# Reading antibody substitutions against an ABM domain-containing protein

The target is an ABM domain-containing protein with the sequence: MILEVAVLDVIAGRTPQFEINFNMAKKLISSIEGFADLQLQRCLEQPNRYILLVNWDTLESHTTGFRQSAVYQEWKKLLHEFYNPFPVVQHYELINEA

The starting antibody Fv, with heavy (H:) and light (L:) chains each numbered sequentially, is: VH: QVQLQQSGAELVKPGASVKLSCKASGYTFTGFFMYWVKQRPGQGLEWIGEIYPGDGLTNFNEKFKSKATLTVDKSSSTAYMQLSSLTSEDSAVYYCTRGLFFRYWGQGTLVTVSA VL: DIQMTQSPASLSVSVGETVTITCRASENISSLFAWYQQKQGKSPQLLVYAASKLADGVPSRFSGSGSGTQYSLKINSLQSEDFGSYYCQHNLLNTVTFGGGTKLEIK

Modelled complex:
Amino acid sequence: MILEVAVLDVIAGRTPQFEINFNMAKKLISSIEGFADLQLQRCLEQPNRYILLVNWDTLESHTTGFRQSAVYQEWKKLLHEFYNPFPVVQHYELINEA
Amino acid sequence: QVQLQQSGAELVKPGASVKLSCKASGYTFTGFFMYWVKQRPGQGLEWIGEIYPGDGLTNFNEKFKSKATLTVDKSSSTAYMQLSSLTSEDSAVYYCTRGLFFRYWGQGTLVTVSA
Amino acid sequence: DIQMTQSPASLSVSVGETVTITCRASENISSLFAWYQQKQGKSPQLLVYAASKLADGVPSRFSGSGSGTQYSLKINSLQSEDFGSYYCQHNLLNTVTFGGGTKLEIK
Repeated sequence: MILEVAVLDVIAGRTPQFEINFNMAKKLISSIEGFADLQLQRCLEQPNRYILLVNWDTLESHTTGFRQSAVYQEWKKLLHEFYNPFPVVQHYELINEA
Repeated sequence: QVQLQQSGAELVKPGASVKLSCKASGYTFTGFFMYWVKQRPGQGLEWIGEIYPGDGLTNFNEKFKSKATLTVDKSSSTAYMQLSSLTSEDSAVYYCTRGLFFRYWGQGTLVTVSA
Repeated sequence: DIQMTQSPASLSVSVGETVTITCRASENISSLFAWYQQKQGKSPQLLVYAASKLADGVPSRFSGSGSGTQYSLKINSLQSEDFGSYYCQHNLLNTVTFGGGTKLEIK
């Protein structure tokens, strides 16, 4: 299980449409083999900032399976216009939990 | 191994309601959209609607908005479809299927509406 | 709404023949396009997804192609187990549309 983390800075005034488009985008990313689940959370201190958390079976499920798919092209069409700046994406492995 | 196990055949009277179930196993139930499909005898496939079990988000074919209600029980990994005000037009096999490309299908539930 | 016109509606052919089934959309659609096979009395099974990718376990005699408004399923060297019904499908994310189906019968 690998955690994808992306902080999304959405263009001011565009957050309602971003959230509508994200409901459609969930269908795209959840169709990929190795997808497990996701959360989209909004920052309380900065209302145009979100964090996207995605659990994948393997790193390659995201970096190859999703990123190189035709489905990813539709994801970009739905979401990429809202970002300023474009997010940095990082991956984490679980070290500890309680 | 992803499996979708649907409830058994139903024989019901016009005007009644019926609730069909689809029990999921072999994957994280809350992570994937569940779709429902209708097929009348000798006819094609018709999309009814979908639900995201993670947050309960639904979307419907306009034709079925007043006919079908979609719910889930996260604790039992089970999706439900209730069909209301049944008529002979509702006599069909109903399928549940998972994911954007409908890769995994339940076995279908036959609903027969008979006076 | 996008209309999907699938043709032919039925086809009578012999084992060993090559078959092409087509679907035409009323508007340009994306590669979120699939083909299903349904044998009598059974659930549909995915054959092709993303317009041209073969689902796991599907024989290589099946192939999908197309873009925009026109999509095709080709079955080379038809086998006896290939008889049944075939459906195209497009997912617009807010709407799912099936073609009317093609019944493939033994000549």

All structures and outcomes here are computed predictions, and none has been checked by experiment.

## Trial 1

Problem: What happens when H:Gly31 to Pro, H:Leu57 to Lys and H:Phe101 to His are made together?

Solution: The variant comes out far behind in the prediction, and the starting design remains the parent sequence. H:Gly31 lies at the edge of the site, while H:Leu57 packs against target Asn23 and H:Phe101 against target Val71. Making those two side chains polar may be costly, but no reliable pose emerges and no single substitution can be blamed.

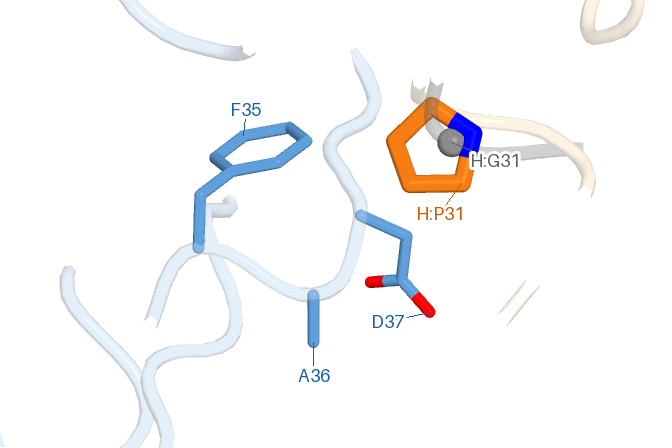
H:Gly31 to Pro, overlaid on the earlier pose near target Phe35, Ala36 and Asp37, with the old side chain gray, the new one orange and target residues blue. Only one of the repeated predictions is pictured each time, with dashes for its possible hydrogen bonds; only those that persist from model to model count as bonds in the text.

## Trial 2

Problem: How does H:Phe101 to Val, in CDR-H3, fare on its own?

Solution: Predicted affinity is much lower, so H:Phe101 stays. Its ring rests on target Val71, whereas the variant cannot be placed with confidence. Valine is also hydrophobic, which suggests that this position needs size or aromatic shape as well.

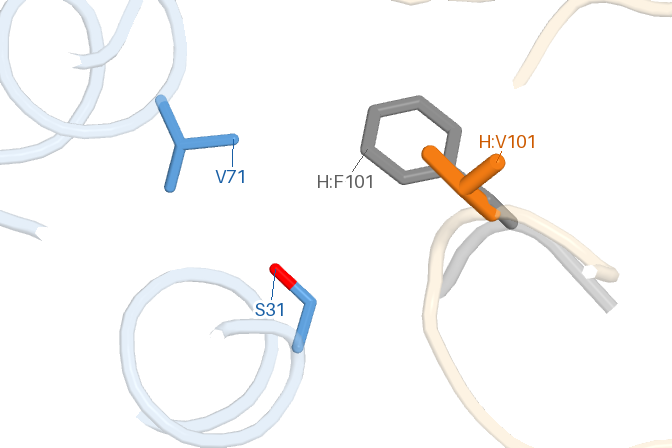
H:Phe101 to Val, with target Ser31 and Val71.

## Trial 3

Problem: What is the effect of L:Leu93 to His in CDR-L3?

Solution: The substitution is predicted to be deleterious and is dropped. Leucine lies against Met24, Lys27 and Leu28 on a target helix and makes a backbone hydrogen bond to Lys27. Histidine keeps only Met24, and although nearby residues pick up contacts, L:Leu32 loses target Leu28. A polar ring probably suits this largely nonpolar patch poorly.

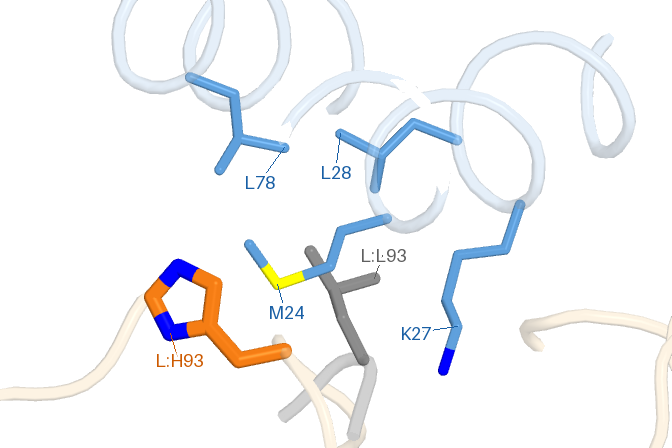
L:Leu93 to His, with target Met24, Lys27, Leu28 and Leu78.

## Trial 4

Problem: Does L:Ser30 to Asn, in CDR-L1, change the prediction?

Solution: It is predicted to be neutral, and the parent sequence is unchanged. Serine only grazes target Glu74, and the longer asparagine packs against it. Meanwhile L:Leu32 loses contact with target Leu28, so gain and loss may cancel.

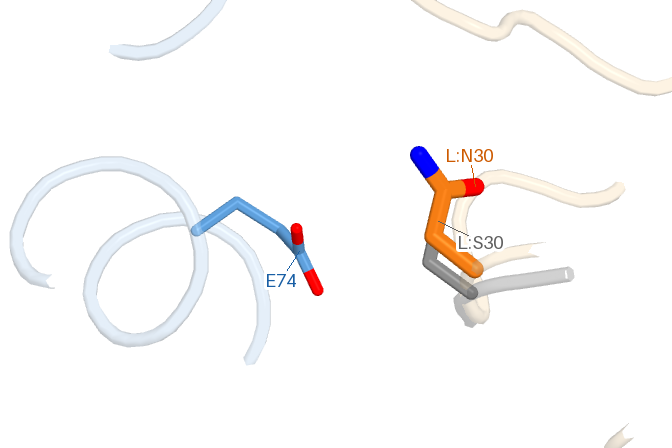
L:Ser30 to Asn, with target Glu74.

## Trial 5

Problem: What follows from H:Gly31 to Ala in CDR-H1?

Solution: Predicted affinity increases, and H:Ala31 enters the parent sequence. Glycine merely brushes target Ser30, Phe35 and Ala36, while alanine packs against Asp37 on a target strand. H:Leu100 also gains target Lys27 and H:Phe101 gains target Ser31, though H:Leu57 leaves target Asn23. The benefit may come from this wider resettling as much as from the added methyl group.

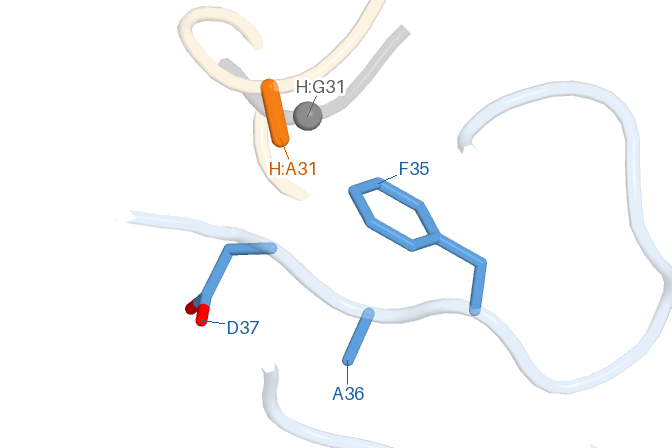
H:Gly31 to Ala, with target Phe35, Ala36 and Asp37.

## Trial 6

Problem: How does the combination of H:Phe33 to Glu, H:Phe101 to Ala and L:Leu32 to Tyr perform?

Solution: It is predicted to destabilize the complex severely and is discarded, with no dependable pose to inspect. All three original residues pack against the target: H:Phe33 on Lys26 and Lys27, H:Phe101 on Ser31 and Val71, and L:Leu32 on Leu28 and Glu74. Given Trial 2, shrinking H:Phe101 is a likely contributor, but the other two substitutions cannot be judged separately.

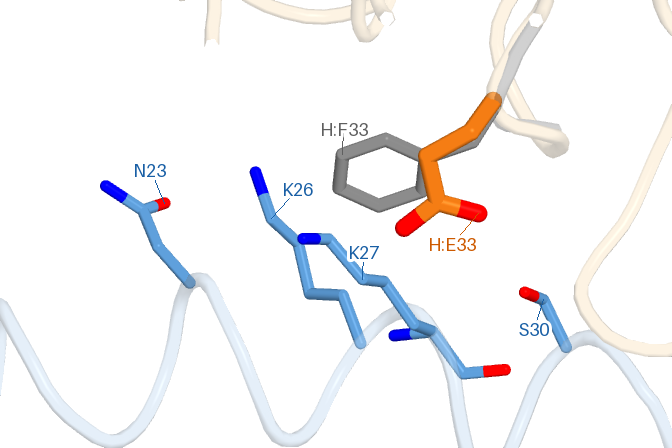
H:Phe33 to Glu, overlaid on the earlier pose near target Asn23, Lys26, Lys27 and Ser30.

## Trial 7

Problem: What does L:Ser31 to Trp do in CDR-L1?

Solution: This variant comes out behind in the prediction, so serine is retained. Serine hardly reaches target Ala70, whereas tryptophan packs against target Glu74. The contacts do not explain the decline, though a bulky ring might hinder hydration of that carboxylate.

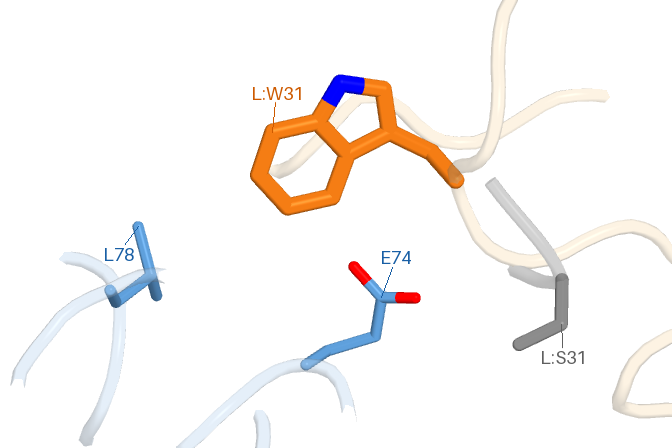
L:Ser31 to Trp, with target Glu74 and Leu78 and the old binder overlaid on the new pose.

## Trial 8

Problem: How does the complex respond to H:Phe32 to Ile in CDR-H1?

Solution: Predicted affinity is essentially unchanged, and the parent sequence keeps H:Phe32. The ring packs against target Ser30 and Phe35, while isoleucine makes only glancing contact with Ser30. That packing therefore seems dispensable, at least when a sizeable hydrophobic side chain remains.

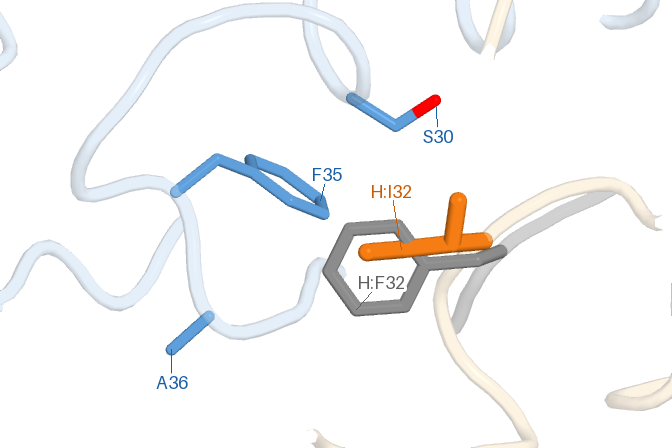
H:Phe32 to Ile, with target Ser30, Phe35 and Ala36.

## Trial 9

Problem: What results from H:Phe32 to Tyr, H:Tyr52 to Trp and H:Asp55 to Tyr together?

Solution: Predicted affinity decreases sharply, and none is kept. H:Tyr32 holds target Ser30 but loses Phe35, and H:Trp52 still packs against target Lys26. H:Tyr55 gives up the aspartate's salt bridge to Lys26 and just skims target Leu38, while H:Ala31 loses target Asp37. The missing charge pair is a plausible cause, although it is not tested alone.

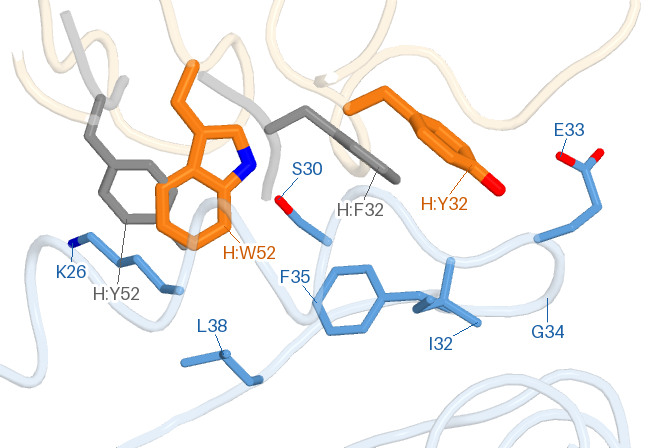
H:Phe32 to Tyr and H:Tyr52 to Trp, with target residues including Lys26, Ser30, Phe35 and Leu38.

## Trial 10

Problem: What is the outcome of H:Leu100 to Ile in CDR-H3?

Solution: The substitution is predicted to stabilize the complex and joins H:Ala31 in the parent sequence. Both isomers pack against target Lys27, Leu28 and Ser31. The difference appears elsewhere, as H:Arg103 forms a salt bridge with Glu33 in a target loop. Isoleucine branches closer to the backbone, which may shape CDR-H3 in a way that favors this pairing.

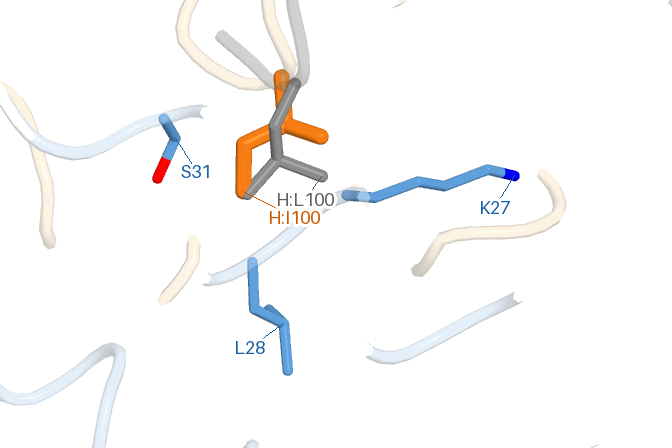
H:Leu100 to Ile, with target Lys27, Leu28 and Ser31.

## Trial 11

Problem: How do H:Phe32 to Met, H:Glu50 to Ile and L:Ser31 to Thr fare as a set?

Solution: Predicted affinity is far lower, the pose is uncertain, and the set is rejected. H:Glu50 forms a salt bridge with target Lys27 that isoleucine cannot make. Since H:Phe32 tolerates another hydrophobic residue and L:Ser31 is peripheral, the lost charge is the leading suspect, though only by inference.

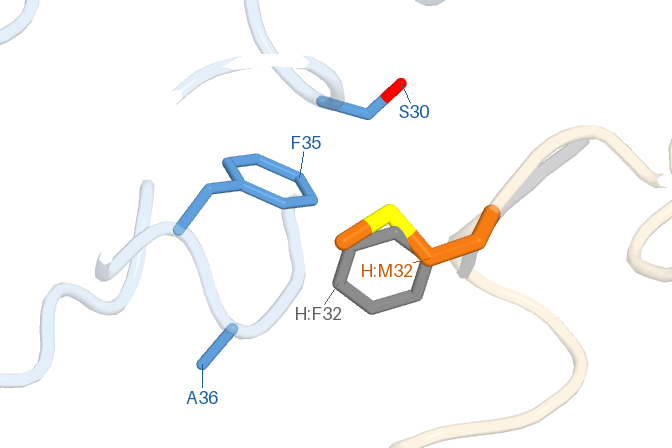
H:Phe32 to Met, overlaid on the earlier pose near target Ser30, Phe35 and Ala36.

## Trial 12

Problem: What does H:Phe32 to Ser do by itself?

Solution: It is predicted to be deleterious and is not carried forward. Like isoleucine in Trial 8, serine scarcely meets target Ser30, but here other contacts shift too. H:Ala31 moves from target Asp37 to Phe35, H:Phe101 loses target Ser31, and the salt bridge from H:Arg103 to target Glu33 breaks. Bulk at this position may help hold the neighboring loops in place.

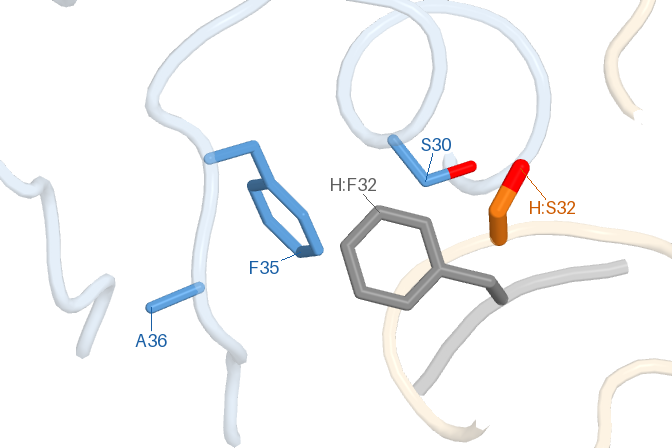
H:Phe32 to Ser, with target Ser30, Phe35 and Ala36.

## Trial 13

Problem: What is predicted for H:Arg103 to Tyr, L:Ser30 to Arg and L:Asn94 to Leu?

Solution: The trio comes out far behind in the prediction, leaving the parent sequence as it is. Tyrosine cannot replace the arginine's salt bridge to target Glu33. The light-chain positions make only faint contacts, L:Ser30 with target Glu74 and L:Asn94 with target Met24 and Lys27. Without a trustworthy pose, the individual effects remain unresolved.

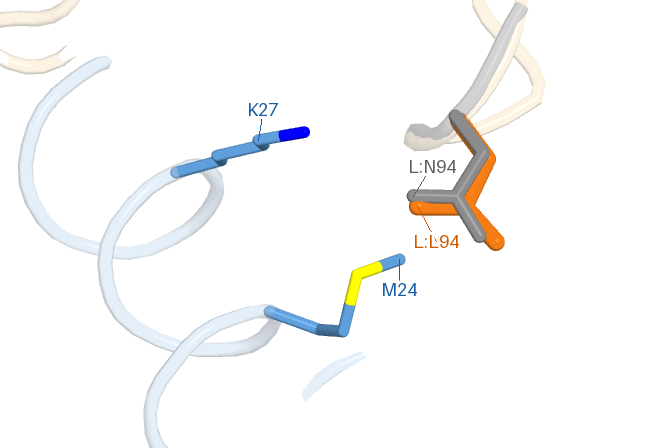
L:Asn94 to Leu, overlaid on the earlier pose near target Met24 and Lys27.

## Trial 14

Problem: What happens with L:Leu93 to Thr?

Solution: Predicted affinity decreases steeply, so leucine stays. Threonine keeps target Met24 and the backbone hydrogen bond to Lys27 but no longer packs against Lys27 or Leu28. H:Leu57 regains target Asn23, evidently without compensating. Histidine loses the same packing in Trial 3, suggesting that leucine's nonpolar reach matters and that the hydrogen bond alone is insufficient.

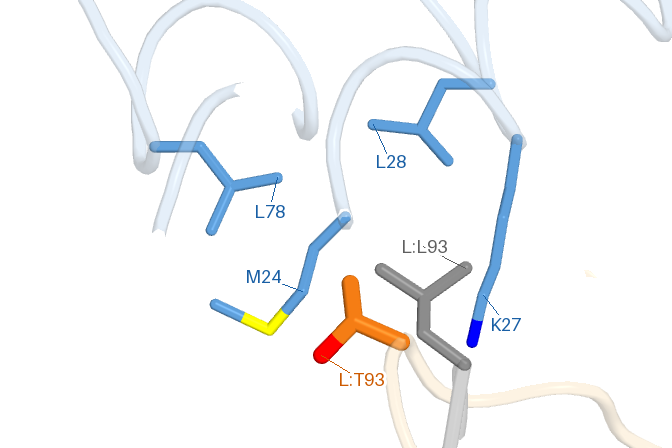
L:Leu93 to Thr, with target Met24, Lys27, Leu28 and Leu78.

## Trial 15

Problem: How does a variant with H:Phe33 to Met, H:Arg103 to Asp and L:Ser30 to Asp compare?

Solution: The combination is predicted to be strongly deleterious and is set aside. The antibody adopts a different pose: H:Met33 meets target Lys77 instead of Lys26 and Lys27, L:Asp30 meets target Met24, and H:Asp103 has no lasting contact. In the original pose, the new aspartates would lie near target Glu33 and Glu74, so charge repulsion may contribute, as may the loss of the ring.

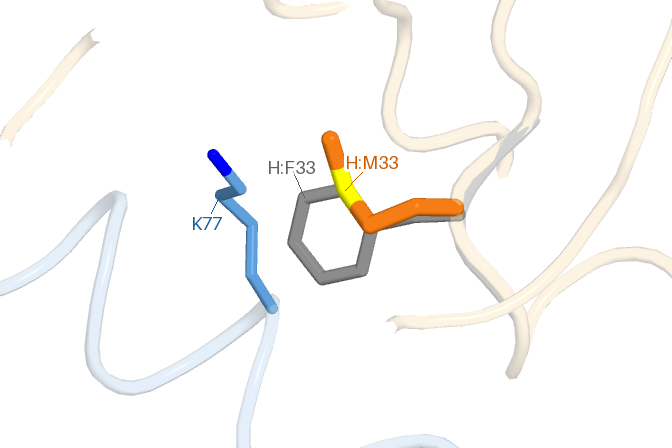
H:Phe33 to Met, with target Lys77 and the old binder overlaid on the new pose.

## Trial 16

Problem: What comes of H:Ala31 to Gly, H:Phe32 to His and H:Phe102 to Met together?

Solution: Predicted affinity is higher, and all three enter the parent sequence, undoing the substitution from Trial 5. H:His32 still packs against target Phe35 and adds hydrogen bonds to the backbone of target Ser30 and Phe35. H:Gly31 only brushes the surface, but H:Thr28 now packs against target Ala36 and Asp37. Neither residue at H:102 makes steady contact. A ring that also hydrogen bonds is an appealing explanation, yet no variant isolates it.

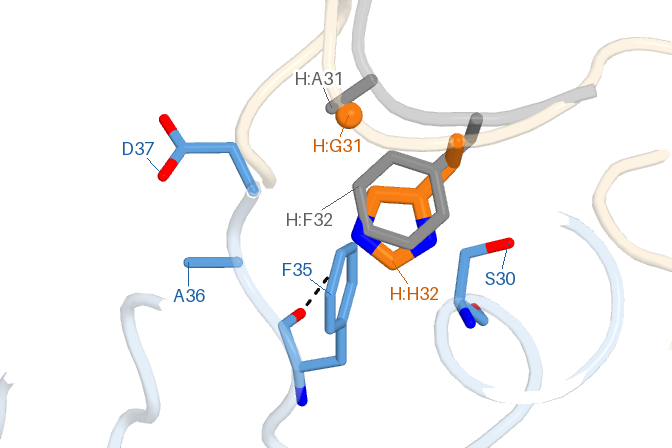
H:Phe32 to His and H:Ala31 to Gly, with target Ser30, Phe35, Ala36 and Asp37.

## Trial 17

Problem: What is the effect of H:Ile100 to His, L:Ser30 to Asn and L:Asn94 to Ala?

Solution: Together they are predicted to destabilize the complex greatly, and none is adopted. H:His100 keeps target Ser31 and gains packing and a hydrogen bond to the backbone of target Glu33, but abandons Lys27 and Leu28. L:Asn30 hydrogen bonds to target Glu74, and L:Ala94 remains marginal. Despite some gains elsewhere, H:Phe101, H:Arg103 and L:Leu32 each lose packing. Since L:Ser30 to Asn is neutral in Trial 4, lost hydrophobic contact at H:100 is the likelier cause.

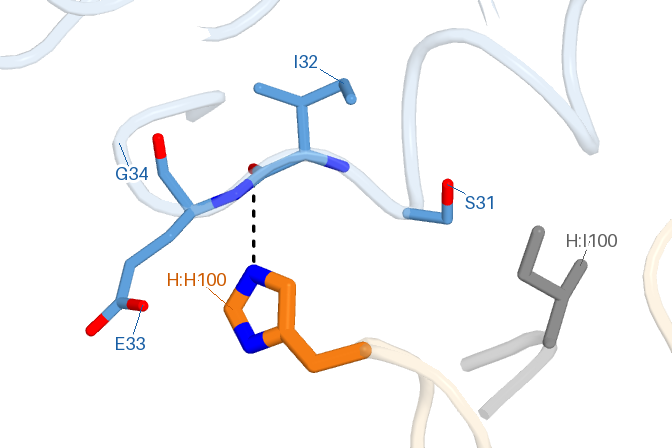
H:Ile100 to His, with target Ser31, Ile32, Glu33 and Gly34 and the old binder overlaid on the new pose.

## What the predictions favor

The best design overall comes from Trial 16: VH: QVQLQQSGAELVKPGASVKLSCKASGYTFTGHFMYWVKQRPGQGLEWIGEIYPGDGLTNFNEKFKSKATLTVDKSSSTAYMQLSSLTSEDSAVYYCTRGIFMRYWGQGTLVTVSA VL: DIQMTQSPASLSVSVGETVTITCRASENISSLFAWYQQKQGKSPQLLVYAASKLADGVPSRFSGSGSGTQYSLKINSLQSEDFGSYYCQHNLLNTVTFGGGTKLEIK

It carries H:Phe32 to His, H:Leu100 to Ile and H:Phe102 to Met, and comes out far ahead of the start in the prediction, with a confidently modelled interface.

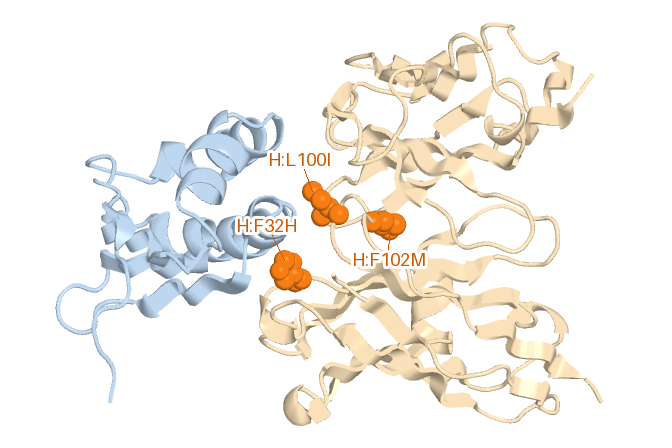
The whole final complex, with the target pale blue, the binder pale orange and side chains that differ from the start as orange spheres.

The predictions favor a hydrophobic center against target Met24, Lys27, Leu28, Ser31 and Val71, built from leucine at L:93, isoleucine at H:100 and a large nonpolar ring at H:101. L:Leu32 extends it toward target Glu74, while H:Phe33 and H:Tyr52 lie against the target's lysines.

Around this center, the favored design matches charges. H:Asp55 pairs with target Lys26 and H:Glu50 with target Lys27, while H:Arg98 and H:Arg103 pair with target Glu33, which also hydrogen bonds to H:Tyr104. Position H:32 appears to need some bulk, with histidine also able to bond to the target backbone.

The predictions disfavor smaller or more polar residues in the center, serine at H:32 and tryptophan at L:31. Removing salt-bridge partners also looks risky, although that evidence comes only from combined substitutions.